# Designing an antibody Fv against a plasmid stabilization protein

Target, a plasmid stabilization protein from Planctomycetota: MKVRLHNEAVVEAEEAARWYSKQQRGLGKEFTQELKRSLCSLRANPTRLPLLETAPRNVEVRRLLMARFPYKIIFEMIQNEVVVLAVAHGSRRPNYWLKRRSSTS

Starting binder, with VH and VL each numbered sequentially: VH: QVQLVESGAEVKKPGSSVKVSCKASGGISSNDPFSWVRQAPGRGLEWMGRFMPSSGTANYAQNFPGRVTITADKSTSTVYMELRSLTSDDTAVYYCARNLLFETPDVWGQGTMVTVSS VL: AIRMTQSPSTLSASVGDRVTITCRASQTVDYYLAWYQQKPGKAPKLLIYDDDTLQSGVPSRFSGSGSGTEFTLTISSLQPDDFATYYCQQYFFSSPPTFGQGTRLEIK

Computed backbone of the complex, before any changes:
């Protein structure tokens, strides 16, 4: 299944990697490498991942927790594609990504 | 493997515009950014802008204020760069390039020579 | 923008020589440093990315190293095919990518 990232999710990932690079040399690269592995796993079996509990009732989105970093990948499935809506730090406000959905129902 | 094939050489007059195309064999991946880089004869490489297929938006270098537009047509797997208000300083080879997400360009077009002559 | 400064601008060497090209960034770019080779009339070719990782298909005589602001490209035993211009390039996240001014490697 194809995996597509919303531009704001890409920006979030880049900002996270930049922040980790400033904390320790090479840590930003470790972040992007784990993110890429996580995105590959979404290609294989995205429906195995849990629904996001904090999402509004009429919104079907799922989440994937990153193993080493306090981030989650929030995504929806549209027309046989996985759309990554956010690469969200665990401290972000719930549902801040709602406007990014291609379908607003 | 993706290959990038650019449109043919162009000769333009000052004040006109040029639109260079870059066809990606194997299609445009929604995650892989495309860049345009130019090189004046005998000069170094100059980044012009990046197109993000996932959002359909672009970012531009500050030294091309309002003169560059980068677009794509996914149905034809083609990325475009339009440079407006040409001067002789815009005479260069124009390259399209593609990179994997979070990486540097690893696939380059053959280059398009644009000559701006009065 | 992050400035990239290469040295030397031109380097003359013979086949079999060990050569070193240096690139300095005006601020840290962490590992986000690439080296490109360009021959006349050809597009740039990626040699090294992430400051020291060899691109697939590039000969092992090429190597890179770096410290976040200072980087080197080394060719351990120069071959006839290696006479070209070399560019460093940073790709540190939301900063616009920038290239060094280039180093022309000429046959002595």
């Amino acid at each position: 299944m194809k995996v597509r990232l919303h531009n704001e999710a890409v920006v979030e990932a880049e900002e996270a990697a930049r922040w980790y690079s400033k904390q320790q040399r090479g840590l930003g690269k470790e972040f992007t490498q784990e993110l890429k592995r996580s995105l590959c796993s979404l290609r294989a079996n995205p429906t195995r991942l849990p629904l996001l509990e904090t999402a509004p009732r009429n919104v079907e989105v799922r989440r994937l927790l990153m193993a080493r970093f306090p981030y989650k990948i929030i995504f929806e499935m549209i027309q046989n594609e996985v759309v990554v809506l956010a690469v969200a730090h665990g401290s972000r406000r719930p549902n801040y990504w709602l406007k990014r959905r291609s379908s607003t129902s | 493997q993706v290959q990038l094939v650019e449109s043919g050489a162009e000769v333009k007059k000052p004040g006109s515009s040029v639109k260079v195309s870059c066809k990606a064999s194997g299609g445009i991946s929604s995650n892989d950014p495309f860049s345009w880089v130019r090189q004046a004869p005998g000069r170094g490489l100059e980044w012009m802008g990046r197109f993000m297929p996932s959002s359909g938006t672009a970012n531009y270098a500050q030294n091309f204020p309002g003169r560059v537009t980068i677009t794509a047509d996914k149905s034809t797997s083609t990325v475009y760069m339009e440079l407006r208000s040409l001067t002789s300083d815009d005479t260069a080879v124009y390259y399209c390039a593609r990179n994997l997400l979070f990486e540097t360009p690893d696939v380059w077009g053959q280059g398009t020579m644009v000559t701006v002559s009065s | 923008a992050i400035r990239m400064t290469q040295s030397p601008s031109t380097l003359s060497a013979s086949v079999g020589d060990r050569v070193t090209i240096t690139c300095r960034a005006s601020q840290t770019v962490d590992y986000y440093l690439a080296w490109y080779q360009q021959k006349p009339g050809k597009a740039p070719k990626l040699l090294i990315y992430d400051d020291d990782t060899l691109q697939s298909g590039v000969p092992s005589r090429f190597s890179g190293s770096g410290s976040g602001t200072e980087f080197t490209l080394t060719i351990s035993s120069l071959q006839p095919d290696d006479f070209a211009t070399y560019y460093c390039q940073q790709y540190f996240f939301s900063s616009p990518p920038t290239f060094g001014q280039g180093t022309r490697l000429e046959i002595k």

All structures and binding changes here are computed predictions, not experimental observations.

## Variant 1

Q: How does VH F102Y alter the interaction with the target?

A: The predicted interaction is greatly diminished. VH Phe102, in CDR-H3, lies against the target's helical Ala13, Glu14, Thr32, Leu35 and Lys36. Tyrosine gives no reliable pose, perhaps because its hydroxyl lacks room. The starting binder remains the working design.

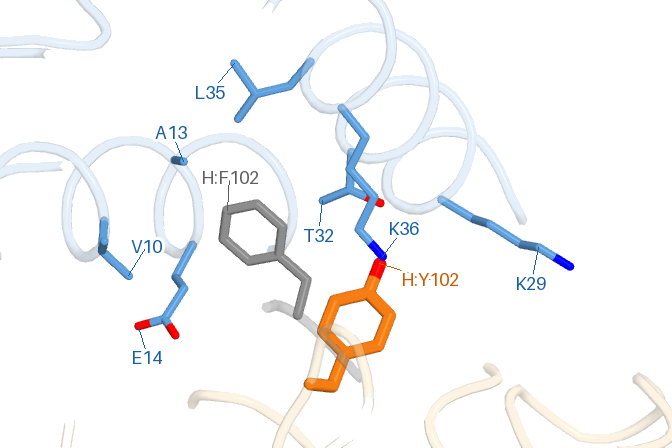
VH F102Y overlaid on the earlier pose near target Ala13 and Leu35, with the old side chain gray, the new orange and target residues blue. These views use one predicted model apiece and draw its polar contacts as dashes; the text follows the consensus of the predictions, so the two can differ.

## Variant 2

Q: Would VH N31I be a step backward?

A: Yes, modelled binding worsens sharply. VH Asn31, in CDR-H1, hydrogen-bonds to the target's strand backbone at Val3 and Leu5. Isoleucine's side chain cannot, which may explain the uncertain pose. Asparagine stays.

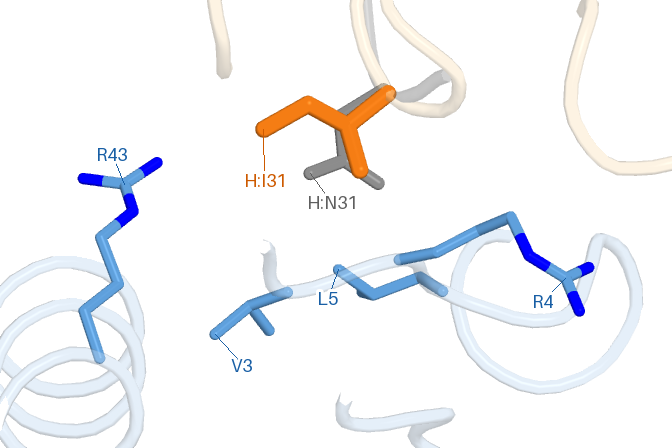
VH N31I overlaid on the earlier pose, beside target Val3 and Leu5.

## Variant 3

Q: What happens to binding with VH S55Y and VL F93W?

A: It is predicted to get much weaker. VH Ser55 touches target Asn7, while VL Phe93 rests on target Glu14 and Ala17. The variant cannot be placed confidently, and either larger side chain might crowd the interface. Neither is kept.

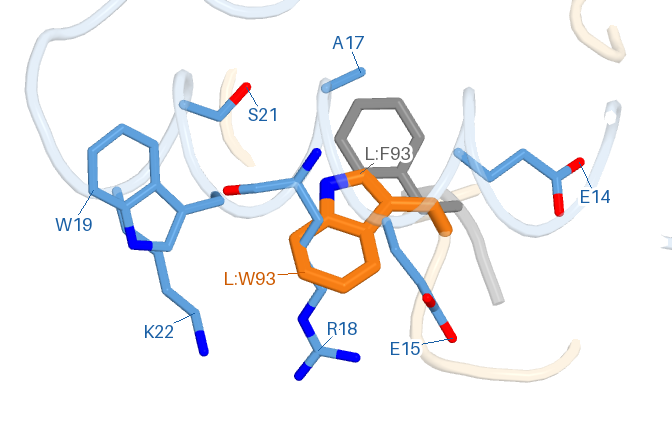
VL F93W overlaid on the earlier pose, near target Glu14 and Ala17.

## Variant 4

Q: Are VL S94Q and S95D a help, a hindrance or neither?

A: A large predicted help. The CDR-L3 serines hardly reach the target. VL Gln94 now hydrogen-bonds to target Glu14 and contacts Glu15 and Arg18, while VL Asp95 forms a salt bridge with that arginine. Added reach and complementary charge probably suit this helix, although VH Leu101 loses its backbone bond to target Lys36. Both substitutions enter the working design.

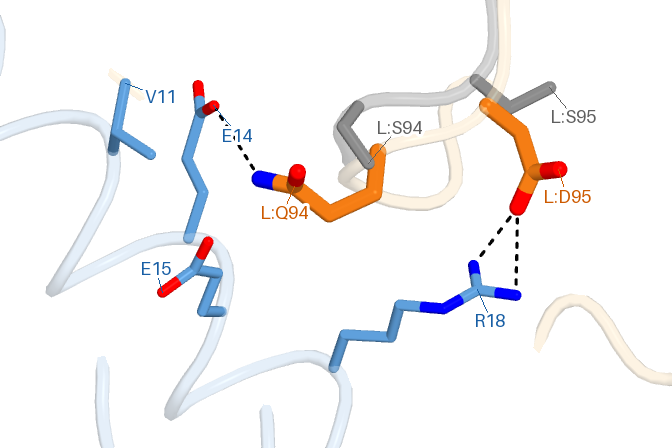
VL S94Q and S95D beside target Glu14, Glu15 and Arg18.

## Variant 5

Q: Does VH S54D damage the interface?

A: No, predicted binding roughly holds. VH Ser54, in CDR-H2, only grazes the target. Aspartate pairs with target Arg4, touches His6 and bonds to the Asn7 backbone. The cost of stripping water from its charge may cancel those gains. Serine stays.

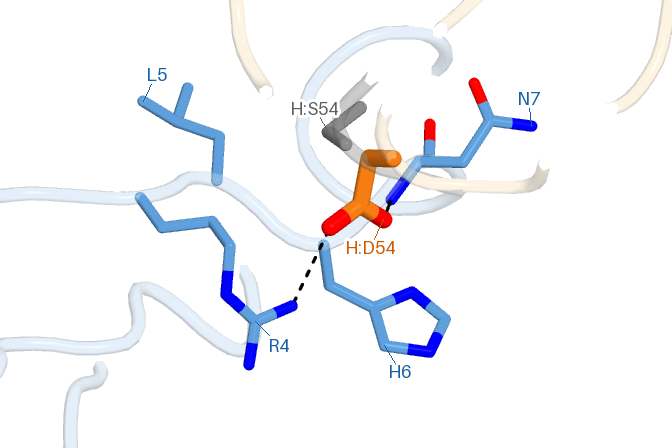
VH S54D near target Arg4, His6 and Asn7.

## Variant 6

Q: How does VH S30Y alter the interaction?

A: The modelled interaction is enhanced. In CDR-H1, serine contacts only target Arg4, whereas tyrosine also covers Leu5. VH Asn31 trades its bond to target Val3 for packing against Leu5. Broader coverage of the strand plausibly explains the gain, and VH Tyr30 joins the working design.

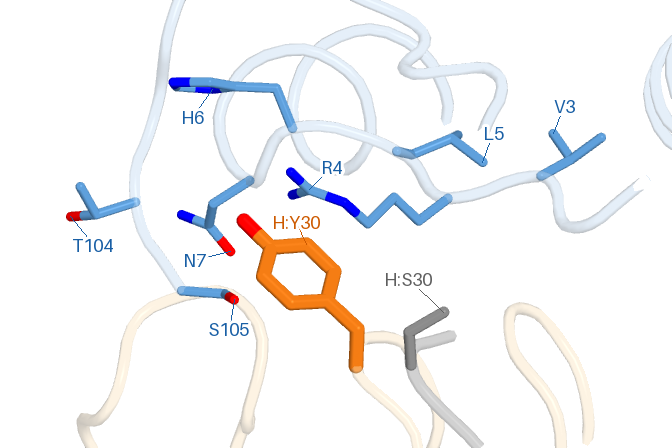
VH S30Y beside target Arg4 and Leu5.

## Variant 7

Q: Would VH S54G with F102N be a step backward?

A: Yes, predicted binding worsens greatly, and no dependable pose emerges. Glycine removes the VH Ser54 side chain, by now engaging target Asn7. Asparagine replaces the ring against target Ala13 and Leu35 with a small polar group. Either loss could matter, and both substitutions are dropped.

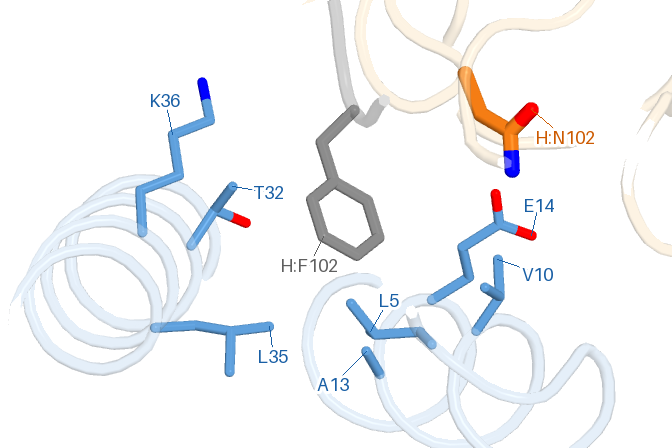
VH F102N overlaid on the earlier pose, near target Ala13 and Leu35.

## Variant 8

Q: What happens to binding with VL Y31M?

A: The prediction is roughly unchanged. VL Tyr31, in CDR-L1, hydrogen-bonds to target Arg25 and lies against Arg25, Gly26 and Lys29. Methionine keeps only the last contact. Gains elsewhere, including a salt bridge from VH Glu103 to target Lys29, may compensate. Tyrosine stays.

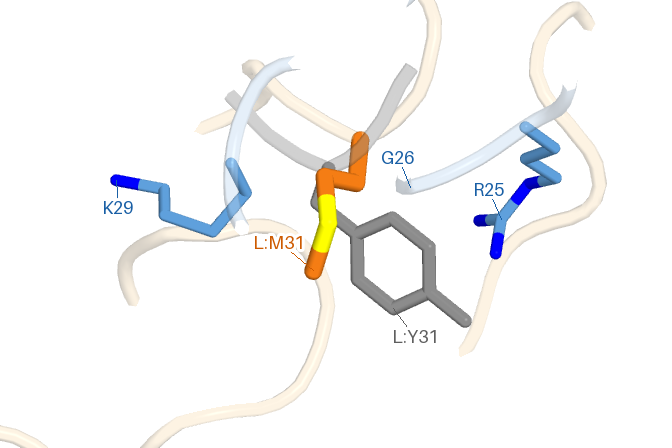
VL Y31M beside target Arg25, Gly26 and Lys29.

## Variant 9

Q: Are VH Y30G and L101M a help, a hindrance or neither?

A: A predicted hindrance. Glycine gives up contact with target Arg4 and Leu5. In CDR-H3, methionine loses leucine's packing against target Leu5 and Val10, though its backbone bonds to Lys36. New polar contacts elsewhere apparently cannot repay the lost packing. Neither substitution is kept.

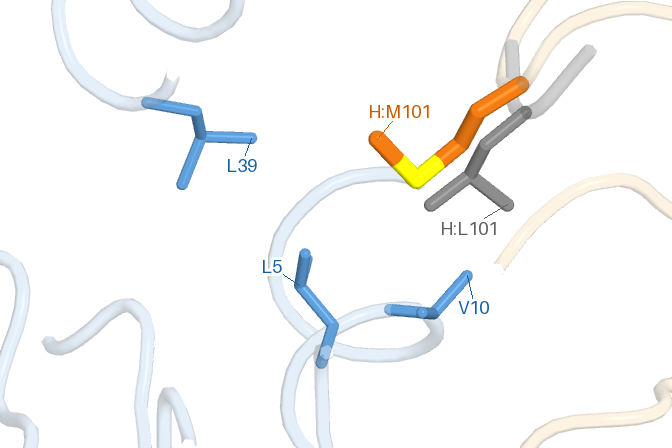
VH L101M near target Leu5 and Val10.

## Variant 10

Q: Do VH Y30P, VH F102L and VL D95G damage the interface?

A: Yes, binding is expected to suffer badly. Proline retains target Arg4 but loses Leu5. Leucine touches only target Thr32, where phenylalanine spans Ala13, Glu14, Leu35 and Lys36. Glycine removes the salt bridge to target Arg18. Each loss may contribute, and the working design stands.

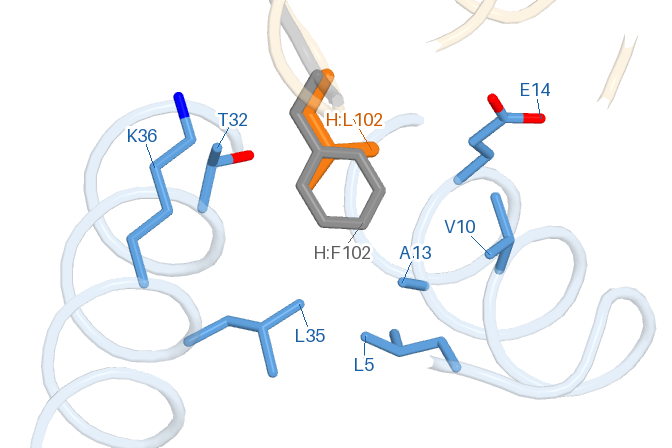
VH F102L near target Ala13, Thr32 and Leu35.

## Variant 11

Q: How does VH E103L alter the interaction?

A: The computed interaction is greatly diminished. VH Glu103, in CDR-H3, forms a salt bridge with target Lys36, which uncharged leucine merely brushes. Charge pairing appears important here, and glutamate stays.

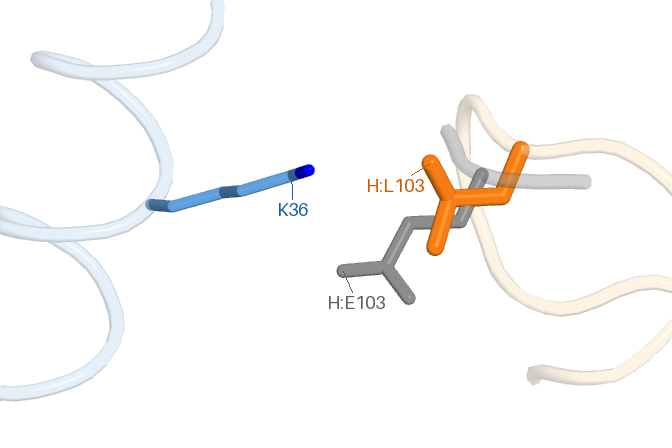
VH E103L beside target Lys36.

## Variant 12

Q: Would VH L101Y be a step backward?

A: Yes, a large one in the prediction. Tyrosine preserves leucine's contacts with target Leu5 and Val10 and adds a bond to the Leu5 backbone. Elsewhere contacts come and go, with VH Ser54 leaving target Asn7 and VH Phe102 trading target Lys36 for Leu5. The larger ring may displace neighbours, but the contacts do not clearly explain the drop. Leucine stays.

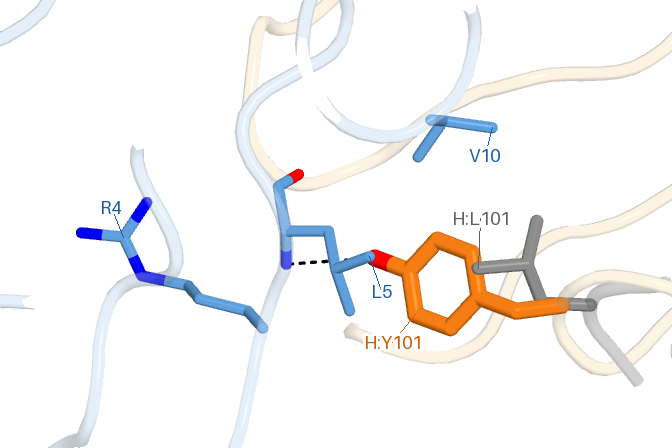
VH L101Y near target Leu5 and Val10.

## Variant 13

Q: What happens to binding with VH N31Q and VL D50N?

A: Modelled binding gets much weaker. Glutamine keeps the backbone bond to target Leu5 and adds contact with Arg4. In CDR-L2, asparagine largely loses aspartate's contact with target Lys29, and VL Tyr32 loses its bond to target Gly28. The missing charge is a plausible cause, though it is not tested alone. Both are dropped.

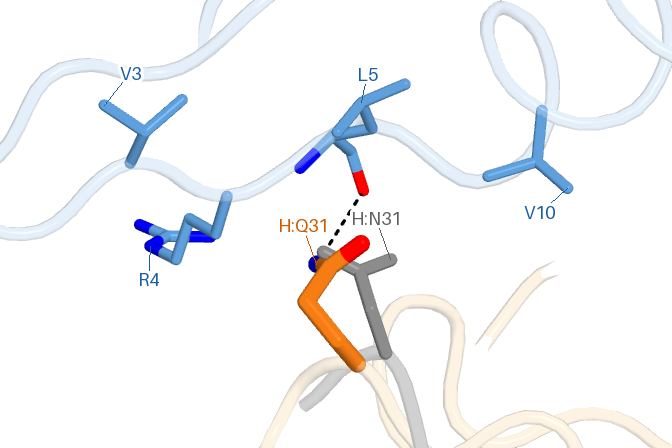
VH N31Q beside target Arg4 and Leu5.

## Variant 14

Q: Are VH Y30Q and VL Y32E a help, a hindrance or neither?

A: A major predicted hindrance, leaving the pose uncertain. VH Tyr30 covers target Arg4 and Leu5, and VL Tyr32 bonds to the target's Gly28 backbone. Flexible polar side chains may replace one or both rings poorly. Neither is kept.

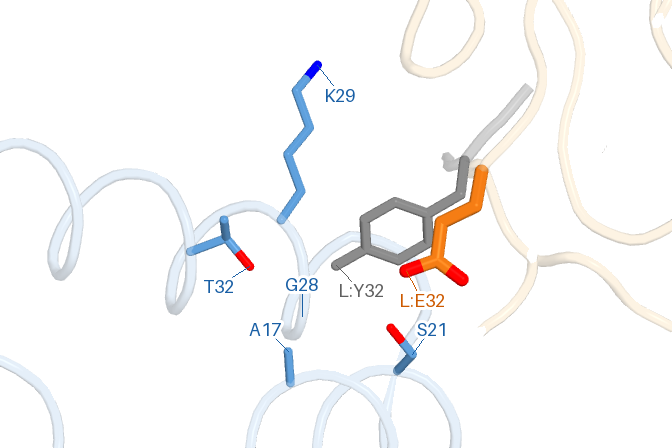
VL Y32E overlaid on the earlier pose, near target Gly28 and Lys29.

## Variant 15

Q: Do VH Y30L, VL Y31W and VL F92S damage the interface?

A: Yes, predicted binding suffers greatly. The original rings contact target Arg4 and Leu5, the Arg25 loop, and Arg18 and Ser21, respectively. Lost packing or tryptophan's bulk could be responsible, but no trustworthy pose shows which. The working design stands.

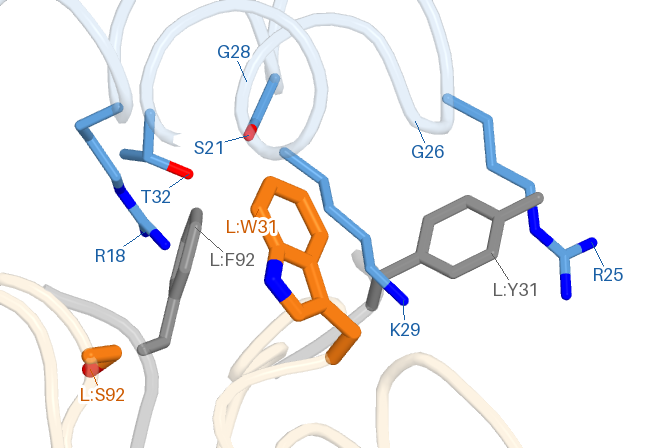
VL Y31W and F92S near target Arg18, Ser21 and Arg25.

## Variant 16

Q: How do VL Y32I, D51N and D52G alter the interaction?

A: The predicted interaction is enhanced. Isoleucine exchanges a bond to target Gly28 for packing against Lys29. In CDR-L2, asparagine gives up the salt bridge to target Arg25, and glycine loses a marginal contact with Lys29.

Some contacts elsewhere disappear, but VH Tyr30 gains a hydrogen bond to target Arg4, VH Leu101 a backbone bond to target Lys36, and VH Glu103 a salt bridge to target Lys29. The benefit may come from this resettling, with no single substitution earning the credit. All three enter the working design.

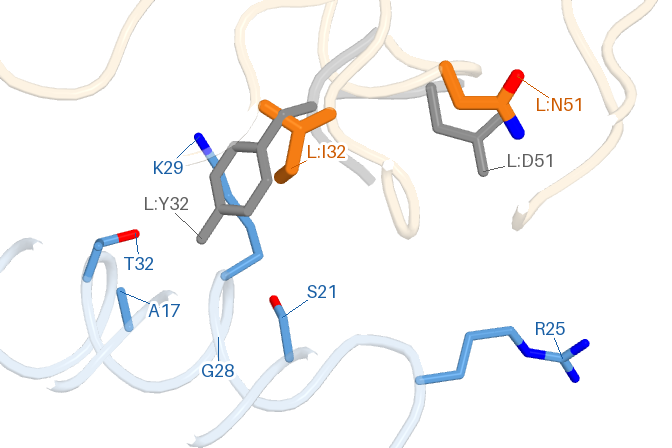
VL Y32I and D51N near target Arg25, Gly28 and Lys29.

## Variant 17

Q: Would VH Y30E, VH N31L and VL F93M be a step backward?

A: Yes, computed binding worsens sharply, without a reliable pose. The VH substitutions remove the ring and amide engaging target Arg4 and Leu5. Methionine replaces a ring now touching target Ala17, Arg18, Gly28 and Thr32. Both patches may suffer, and nothing is kept.

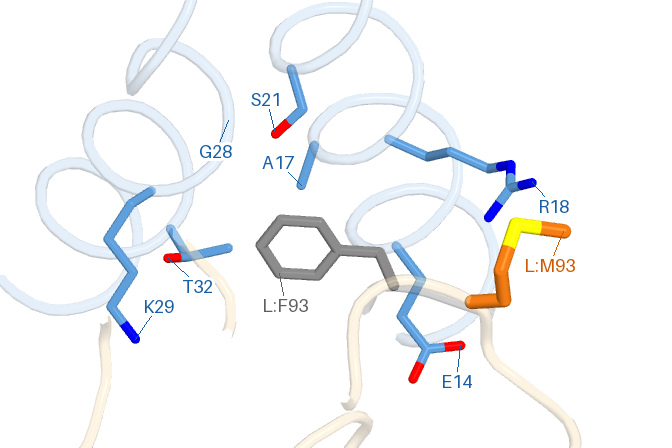
VL F93M overlaid on the earlier pose, near target Ala17, Arg18 and Thr32.

## Variant 18

Q: What happens to binding with VH L101F and F102S?

A: It is predicted to get much weaker, and the pose changes. VH Phe101 meets target Arg4 instead of Val10. VH Ser102 only skims target Asn7 and Val10, away from Ala13 and Leu35. Losing the aromatic anchor may let the binder shift, though both substitutions could contribute. Neither is kept.

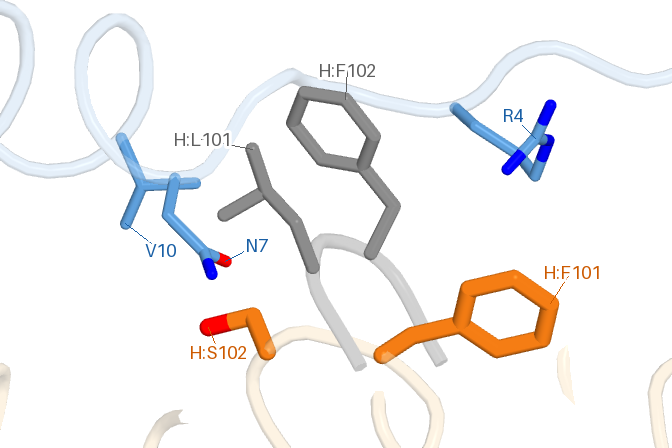
VH L101F and F102S near target Arg4, Asn7 and Val10, with the old binder overlaid on the new pose.

## The final design and what the target wants

Variant 16 is the best overall, with far better predicted binding than the start. It carries VH S30Y and VL Y32I, D51N, D52G, S94Q and S95D.

Final sequence: VH: QVQLVESGAEVKKPGSSVKVSCKASGGISYNDPFSWVRQAPGRGLEWMGRFMPSSGTANYAQNFPGRVTITADKSTSTVYMELRSLTSDDTAVYYCARNLLFETPDVWGQGTMVTVSS VL: AIRMTQSPSTLSASVGDRVTITCRASQTVDYILAWYQQKPGKAPKLLIYDNGTLQSGVPSRFSGSGSGTEFTLTISSLQPDDFATYYCQQYFFQDPPTFGQGTRLEIK

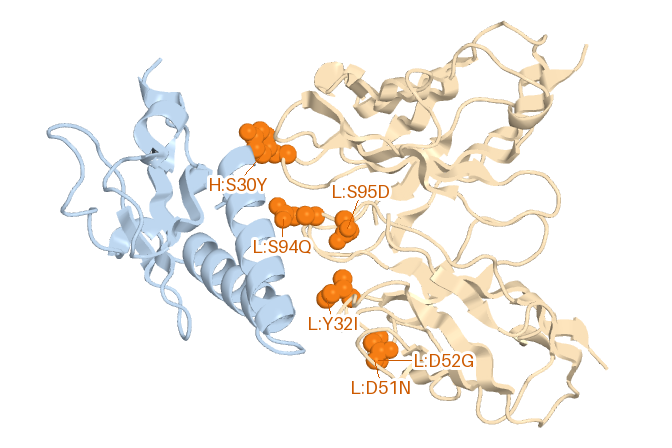
The final complex, with the target pale blue, the binder pale orange and side chains that differ from the start as orange spheres.

The predictions favor a closely fitted hydrophobic centre, with VH Leu101 on target Val10 and VH Phe102 against target Ala13 and Leu35. Along the target's strand, they favor an aromatic VH Tyr30 over Arg4 and a backbone-bonding amide at VH Asn31.

Around that centre, they favor acids facing the target's basic residues: VH Glu103 with Lys29 and Lys36, VL Asp50 with Lys29, and VL Asp95 with Arg18. VL Phe92, Phe93 and Gln94 cover the helix bearing that arginine, while VL Ile32 supplies nonpolar packing against target Lys29.

VH position 54 tolerates aspartate and VL position 31 methionine, without clear gain. The predictions argue against tyrosine at VH 101 or 102, and against hydrophobic replacements for VH Asn31 or Glu103. Shrinking VH Phe102 also fares poorly in every combination tried.